# Designing a nanobody against a UPF0262 family protein

The target is a UPF0262 family protein from Alphaproteobacteria.

Target sequence: MTKIHRIVEVKLDTGSIGVKSADIEVERHRAISDLLDENHFRLAEPEHAEGPYRLYLSLSPDRMVMLVGCTKTGHEAEIPLPLTVLKKHISDYVIVCDNFYKTARAGEIHRLEAIDAGRRSIHDEAAELIAEILENKVILDKTTARRLFSLLYVLHMRGTPTII

Starting nanobody, numbered sequentially along the chain: DVQLVESGGGLVQAGGSLGLSCAASGTIFGLLMMGWYRQAPGKQREMVATSFAGGDTNYADSAKGRFTISRDNAKNTVYLQMNSLKPEDTAVYYCNYASMSVSSDMKMYWGQGTQVTVSS

Here is the predicted structure of the unmutated complex.
């Protein structure tokens, strides 16, 4: 792991993403914090591969756009992440998260590990797809790809399953 | 790294009472369950009481009617009031928190345990 092959800042385009309910904003801040805490991320282009990087994220109906700024060189790369190819994973993730919360509220603790394992499987599949989509543009590890999926997911949330 | 801090254990005579508490050393996002487990020498760890988000509680048969779980959500603290204690309640008591959020995997937190000894 190289100290400079990482994202150090994430900003959201308020025009396209907007500001949502407090519950959703908590999930968004958590997803950003988790990504920034530890990640392995670099541009594939050799001139800009050293980082560190700043991300500016925006949304359109069919994609999340990552504007990647290399802090060392001043270079900016626009990298789209098509939402259409992740539609199944997003839908399945909604369903399994809802099932987890309902099961926890019902007190059926013995089932939570199996449900969470299923949730992690969807997460892993989505992470692999993200890494594949980005293959020629960005080099990242599995954990970073998982956290990018989490971030993509929370930016599309319209309501939060609430346990409280 | 978040740690659970337990207090309230000790030595008590049969028929007596003890109150246990457990607080997180920091913020746990997506906190959905707080509870108490116990382990007597030579036995498996067993659930005593759990408190779920939304207020539902669950008790082991051995604890019903004698033990009461409660929580302070603002302090991320769980309590176990134990009344009418019996020698068979002697065990190490562990607090347990479980979290899950939309953006993160399930995580389980365990305290280091506090000894409760009930003398006859």
């Amino acid at each position: 792991m190289t100290k400079i092959h990482r994202i150090v800042e994430v900003k959201l385009d308020t025009g396209s993403i907007g500001v949502k309910s407090a519950d959703i904003e908590v999930e968004r801040h958590r997803a950003i914090s988790d990504l920034l805490d530890e990640n392995h991320f670099r541009l594939a282009e050799p001139e800009h591969a050293e980082g560190p990087y700043r991300l500016y994220l925006s949304l359109s109906p069919d994609r999340m756009v990552m504007l990647v700024g290399c802090t060392k060189t001043g270079h900016e790369a626009e990298i789209p992440l098509p939402l259409t190819v992740l539609k199944k994973h997003i839908s399945d993730y909604v369903i399994v998260c809802d099932n987890f919360y309902k099961t926890a509220r019902a007190g059926e603790i013995h089932r939570l590990e199996a449900i969470d394992a299923g949730r992690r499987s969807i997460h892993d599949e989505a992470a692999e797809l993200i890494a594949e989509i980005l293959e020629n543009k960005v080099i990242l590890d599995k954990t970073t790809a998982r956290r990018l999926f989490s971030l993509l997911y929370v930016l599309h949330m319209r309501g939060t399953p609430t346990i409280i | 790294d978040v740690q659970l801090v337990e207090s309230g254990g000790g030595l008590v005579q049969a028929g007596g009472s003890l109150g246990l508490s457990c607080a997180a050393s920091g913020t746990i996002f997506g906190l959905l369950m707080m509870g108490w487990y116990r382990q007597a020498p030579g036995k498996q760890r067993e659930m005593v009481a759990t408190s779920f988000a939304g207020g539902d509680t669950n008790y082991a048969d051995s604890a019903k009617g004698r033990f009461t779980i409660s929580r302070d959500n603002a302090k991320n603290t769980v309590y176990l009031q134990m009344n009418s204690l019996k020698p068979e309640d002697t065990a190490v008591y562990y607090c347990n928190y479980a979290s899950m959020s939309v953006s993160s995997d399930m995580k389980m937190y365990w305290g280091q345990g506090t000894q409760v000894t009930v003398s006859s």

Nothing here is measured in a laboratory: the structures are predicted, and each effect is judged by how the prediction model scores the interface.

## Serine 103 to asparagine

Changing serine 103 to asparagine in the binder's CDR3 loop gives a far better predicted binder. The serine rests against target Ala31, whereas the longer asparagine hydrogen bonds to target Asp34 and Ser150. An amide can both donate and accept hydrogen bonds, which probably suits this polar pair.

Elsewhere, binder Phe52 and Asp56 pick up contacts with target Tyr101, and binder Asp105 forms a salt bridge with target Arg120. This mutant becomes the baseline.

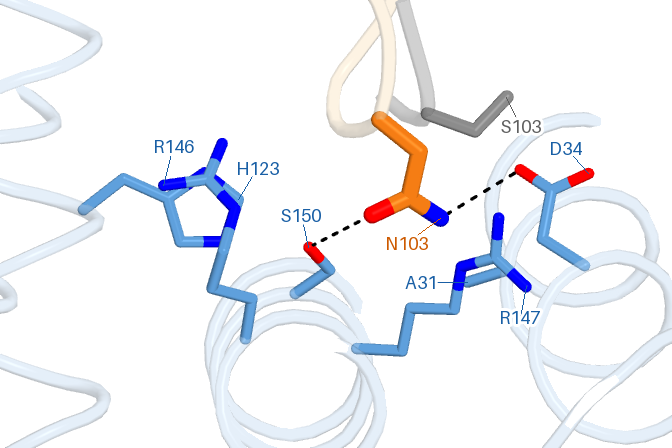
Serine 103 (gray, overlaid on the new pose) to asparagine (orange), with target residues including Ala31, Asp34 and Ser150 in blue. Each close-up shows one of several predicted models, with close polar atoms joined by dashes; only those that persist from model to model count as bonds in the text.

## Methionine 100 to arginine

Methionine 100 to arginine, also in CDR3, is predicted to weaken binding. The methionine lies against target Phe100, Arg119 and Ile163. Arginine keeps the hydrophobic neighbors but brings a positive charge close to Arg119, and binder Ser101 loses its backbone hydrogen bond to that residue. Repulsion is a plausible cause, and the baseline stands.

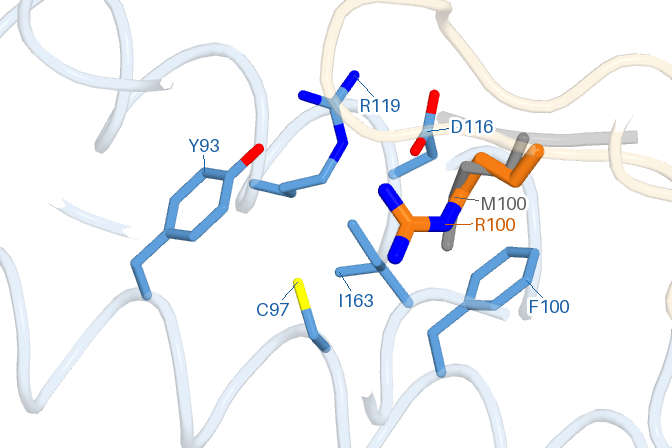
Methionine 100 to arginine, beside target Phe100, Arg119 and Ile163.

## Methionine 108 to threonine

With methionine 108 changed to threonine, the binder comes out behind in the prediction. This CDR3 methionine only grazes target Ile109 and Leu112, but the shorter, more polar threonine has no consistent partner at all. Even light cover of a hydrophobic patch seems useful, and methionine stays.

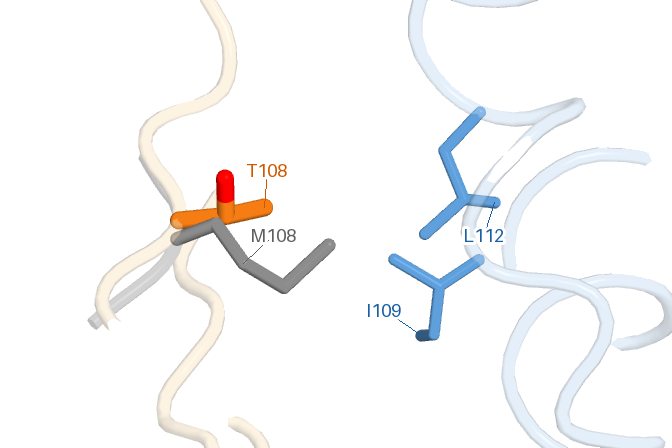
Methionine 108 to threonine, with target Ile109 and Leu112.

## Aspartate 56 to histidine and asparagine 103 to serine

The mutant combining aspartate 56 to histidine with asparagine 103 to serine is inferior by the score. In CDR2, the aspartate's hydrogen bond to target Tyr101 gives way to faint contact with target Arg105 and Ile164. The serine lacks asparagine's hydrogen bonds to target Asp34 and Ser150, and the binder shifts position. Undoing the earlier gain probably contributes, though the histidine's share is unknown. Neither change is kept.

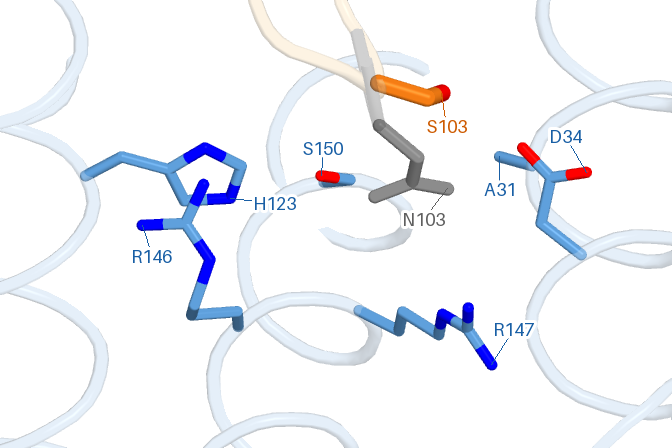
Asparagine 103 to serine, near target Ala31, Asp34, His123 and Ser150.

## Valine 102 to tryptophan

Valine 102 to tryptophan is predicted to be very damaging. The CDR3 valine nestles against target Ser150, Tyr153 and Val154. Tryptophan leaves Ser150 and extends to target Met157, Pro161 and Ile163, while hydrogen bonds disappear between binder Ser101 and target Arg119 and between binder Asn103 and target Ser150. The bulky ring appears to gain surface by dislodging its neighbors. Valine remains.

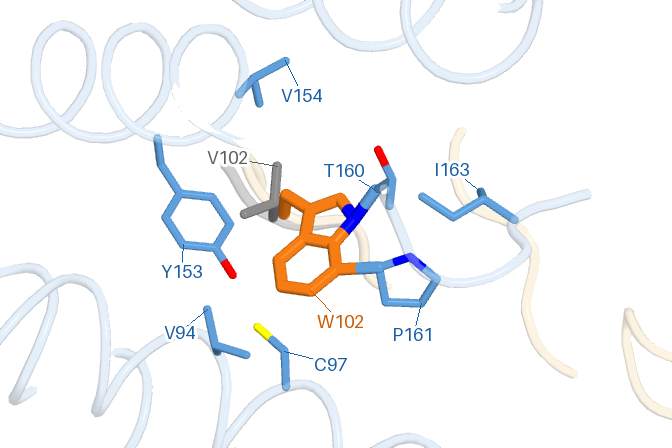
Valine 102 to tryptophan, with the old binder overlaid on the new pose, among target Tyr153, Val154, Pro161 and Ile163.

## Aspartate 56 to glycine and asparagine 103 to glutamate

Together, aspartate 56 to glycine and asparagine 103 to glutamate make a far poorer predicted binder. Glycine gives up the hydrogen bond to target Tyr101. Glutamate still bonds to target Ser150 and adds a salt bridge with target Arg147, but it sits against target Asp34 without asparagine's donor group. Placing acid beside acid may outweigh the bridge, although the glycine could also be responsible. Both changes are dropped.

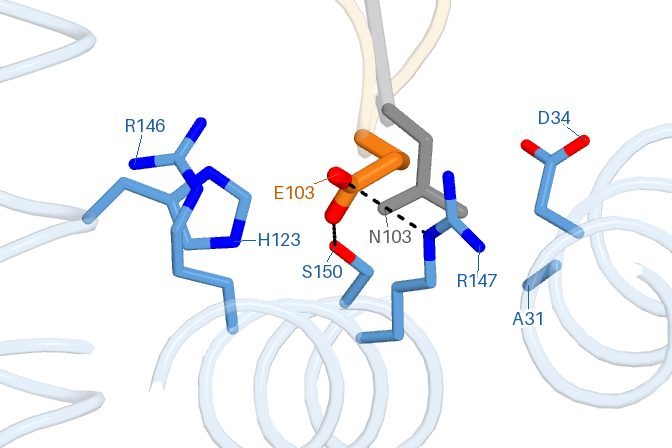
Asparagine 103 to glutamate, with target Asp34, Arg147 and Ser150.

## Aspartate 56 to serine and valine 102 to alanine

Pairing aspartate 56 to serine with valine 102 to alanine is predicted to weaken binding greatly. The serine retains a hydrogen bond to target Tyr101 and adds one to target Arg105. The alanine's backbone bonds to target His123 and Ser150, but valine's contacts with target Tyr153 and Val154 are gone. New polar bonds may not repay lost hydrophobic packing, though neither change is tested alone. The baseline holds.

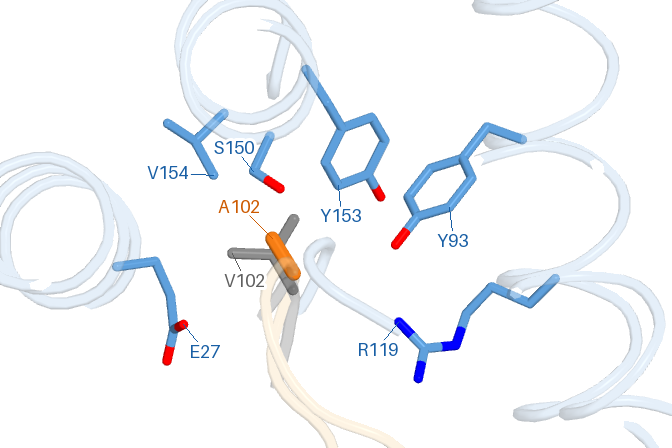
Valine 102 to alanine, near target Ser150, Tyr153 and Val154.

## Methionine 100 to phenylalanine

Changing methionine 100 to phenylalanine puts the mutant far behind in the prediction. The ring still meets target Phe100 and Arg119 and trades target Ile163 for Cys97. Farther away, binder Phe52 and Asp56 lose their hold on target Tyr101. A rigid ring may fit here only at a cost to CDR2, and the change is discarded.

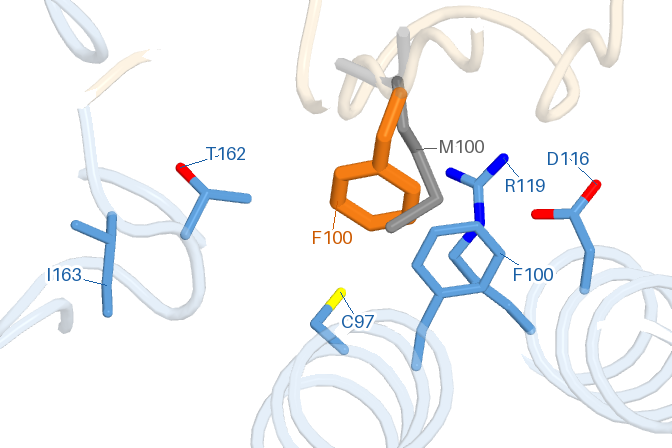
Methionine 100 to phenylalanine, beside target Cys97, Phe100 and Arg119.

## Asparagine 58 to phenylalanine

Asparagine 58 to phenylalanine, in CDR2, yields a poorer predicted binder. The asparagine hydrogen bonds to the backbone of target Arg105, whereas phenylalanine merely leans on that residue. A backbone polar group is presumably better served by a polar partner. Asparagine is retained.

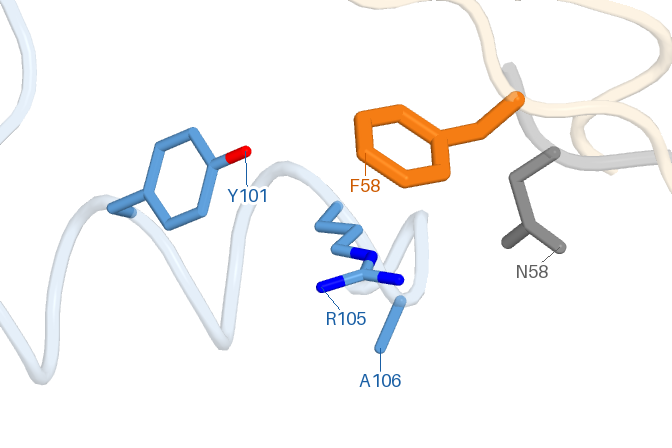
Asparagine 58 to phenylalanine, with target Tyr101, Arg105 and Ala106.

## Phenylalanine 52 to tryptophan

By the score, phenylalanine 52 to tryptophan is far inferior to the baseline. Both rings at this CDR2 position touch target Tyr101, Ala104 and Arg105, so the contacts do not explain the loss. The larger ring may be hard to accommodate against this helix, and it is not kept.

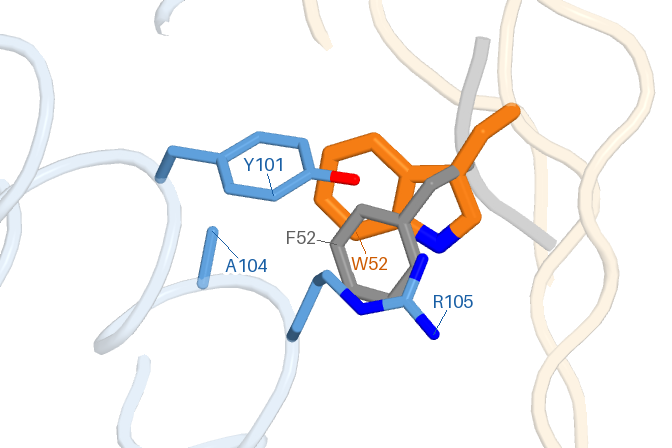
Phenylalanine 52 to tryptophan, beside target Tyr101, Ala104 and Arg105.

## Phenylalanine 52 to methionine

Phenylalanine 52 to methionine is predicted to strengthen binding. Methionine touches the same target residues as the ring did, but binder Tyr37, in the framework, and Thr50 now hydrogen bond to the backbones of target Gly107 and Arg105, respectively. A slimmer, flexible side chain may let this face settle against the end of the helix.

The gain comes even though binder Asp56 loses its bond to target Tyr101, suggesting that bond is dispensable. Met52 joins Asn103 in the baseline.

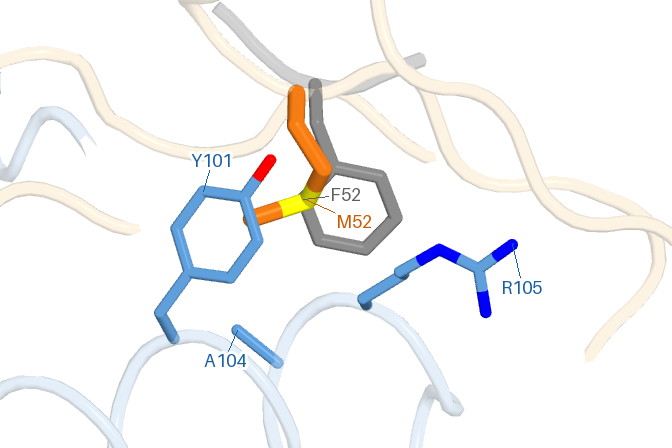
Phenylalanine 52 to methionine, beside target Tyr101, Ala104 and Arg105.

## Threonine 50 to tyrosine

The CDR2 mutant threonine 50 to tyrosine comes out far behind in the prediction. Tyrosine preserves threonine's hydrogen bond to the backbone of target Arg105 and also bonds to that of Ala104. However, the binder moves, separating its Met47 from target Gly107 and breaking the bond from its Thr57 backbone to target Arg105. There is probably too little room for a ring, and threonine stays.

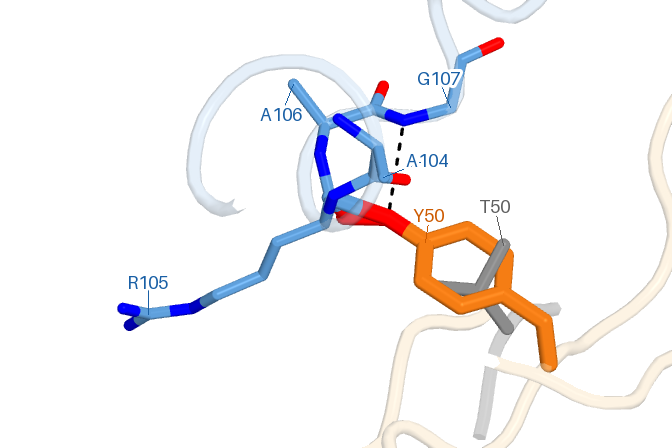
Threonine 50 to tyrosine, with target Ala104, Arg105, Ala106 and Gly107.

## Methionine 100 to isoleucine and serine 101 to tyrosine

The mutant carrying methionine 100 to isoleucine and serine 101 to tyrosine is superior by the score. Isoleucine stays against target Phe100 and Arg119 but no longer reaches Ile163. The new tyrosine keeps serine's backbone bond to target Arg119 and lies along target Glu27, Arg30 and Asp34, hydrogen bonding to Asp34 and the backbones of Arg30 and Ala31.

Binder Phe29 and Val102 also gain contacts with target Val26 and Tyr93, respectively. Tyrosine's broad ring and hydroxyl offer a tempting explanation, but the credit belongs to the pair. Both enter the baseline.

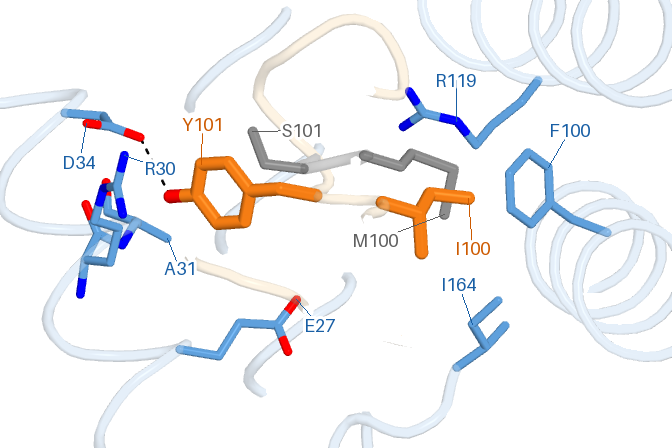
Methionine 100 to isoleucine and serine 101 to tyrosine, among target Glu27, Arg30, Asp34, Phe100 and Arg119.

## Phenylalanine 29 to arginine and asparagine 103 to aspartate

Phenylalanine 29 to arginine with asparagine 103 to aspartate is predicted to be highly damaging. In CDR1, the phenylalanine covers target Val26 and Arg30, while arginine finds no lasting contact. Aspartate exchanges the hydrogen bonds to target Asp34 and Ser150 for a salt bridge with target Arg147. The binder repositions, and its Tyr101 loses target Glu27 and Arg30.

Either new charge could be repelled, arginine by target Arg30 or aspartate by target Asp34. Neither change is carried forward.

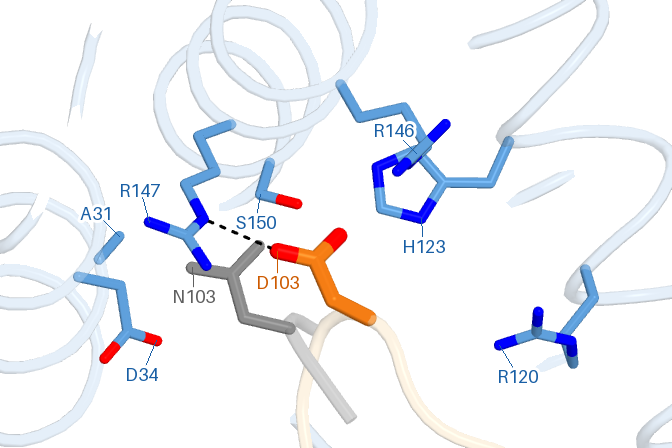
Asparagine 103 to aspartate, with target Asp34, Arg147 and Ser150.

## Asparagine 103 to serine

Made alone, the change of asparagine 103 to serine gives a far poorer predicted binder. The hydrogen bonds to target Asp34 and Ser150 vanish, and the serine's backbone bonds to target Arg119 instead. The binder also slides, carrying its Phe29 from target Val26 and Arg30 to His29 and Ser33. This suggests that asparagine helps hold the whole interface in register, and it stays.

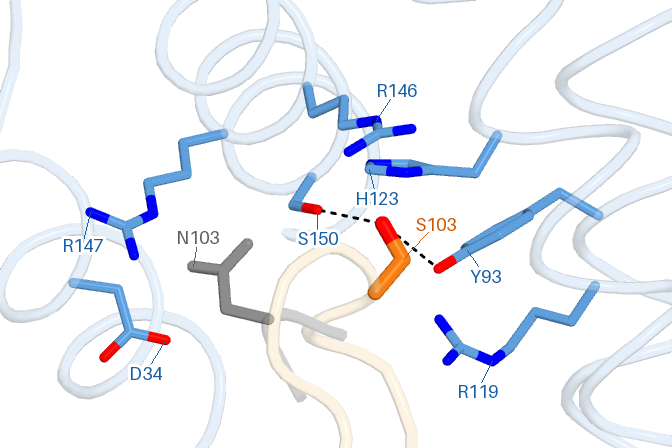
Asparagine 103 to serine, near target Asp34, Arg119 and Ser150.

## The final design and what the target favors

The best design carries phenylalanine 52 to methionine, methionine 100 to isoleucine, serine 101 to tyrosine and serine 103 to asparagine. It comes out far ahead of the starting nanobody, with a confidently predicted interface.

Final sequence: DVQLVESGGGLVQAGGSLGLSCAASGTIFGLLMMGWYRQAPGKQREMVATSMAGGDTNYADSAKGRFTISRDNAKNTVYLQMNSLKPEDTAVYYCNYASIYVNSDMKMYWGQGTQVTVSS

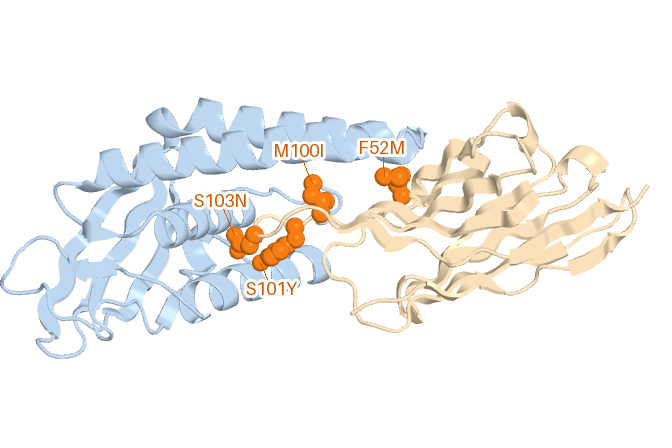
The final complex, with the target pale blue, the binder pale orange and the changed side chains as orange spheres.

The predictions favor a CDR3 that combines polar anchoring with moderately sized hydrophobic side chains. The clearest preference is a neutral amide at binder position 103, linking target Asp34 and Ser150. Binder Ile100 and Tyr101 are favored as a pair, Val102 suits the surface around target Tyr153, and binder Met108 covers target Ile109 and Leu112.

In CDR2, the predictions favor flexible methionine at 52 and small polar residues at 50 and 58 that bond to the backbone of target Arg105. In CDR1, Phe29 supplies a ring against target Val26 and Arg30, though it is never changed alone.

They argue against aromatic bulk at binder positions 50, 58, 100 and 102, tryptophan at 52 and positive charge at 100. Acids at 103, alanine at 102 and arginine at 29 also look unfavorable, although that evidence comes only from paired changes. Against this target, a new contact tends to help the prediction only when the existing anchors stay in place.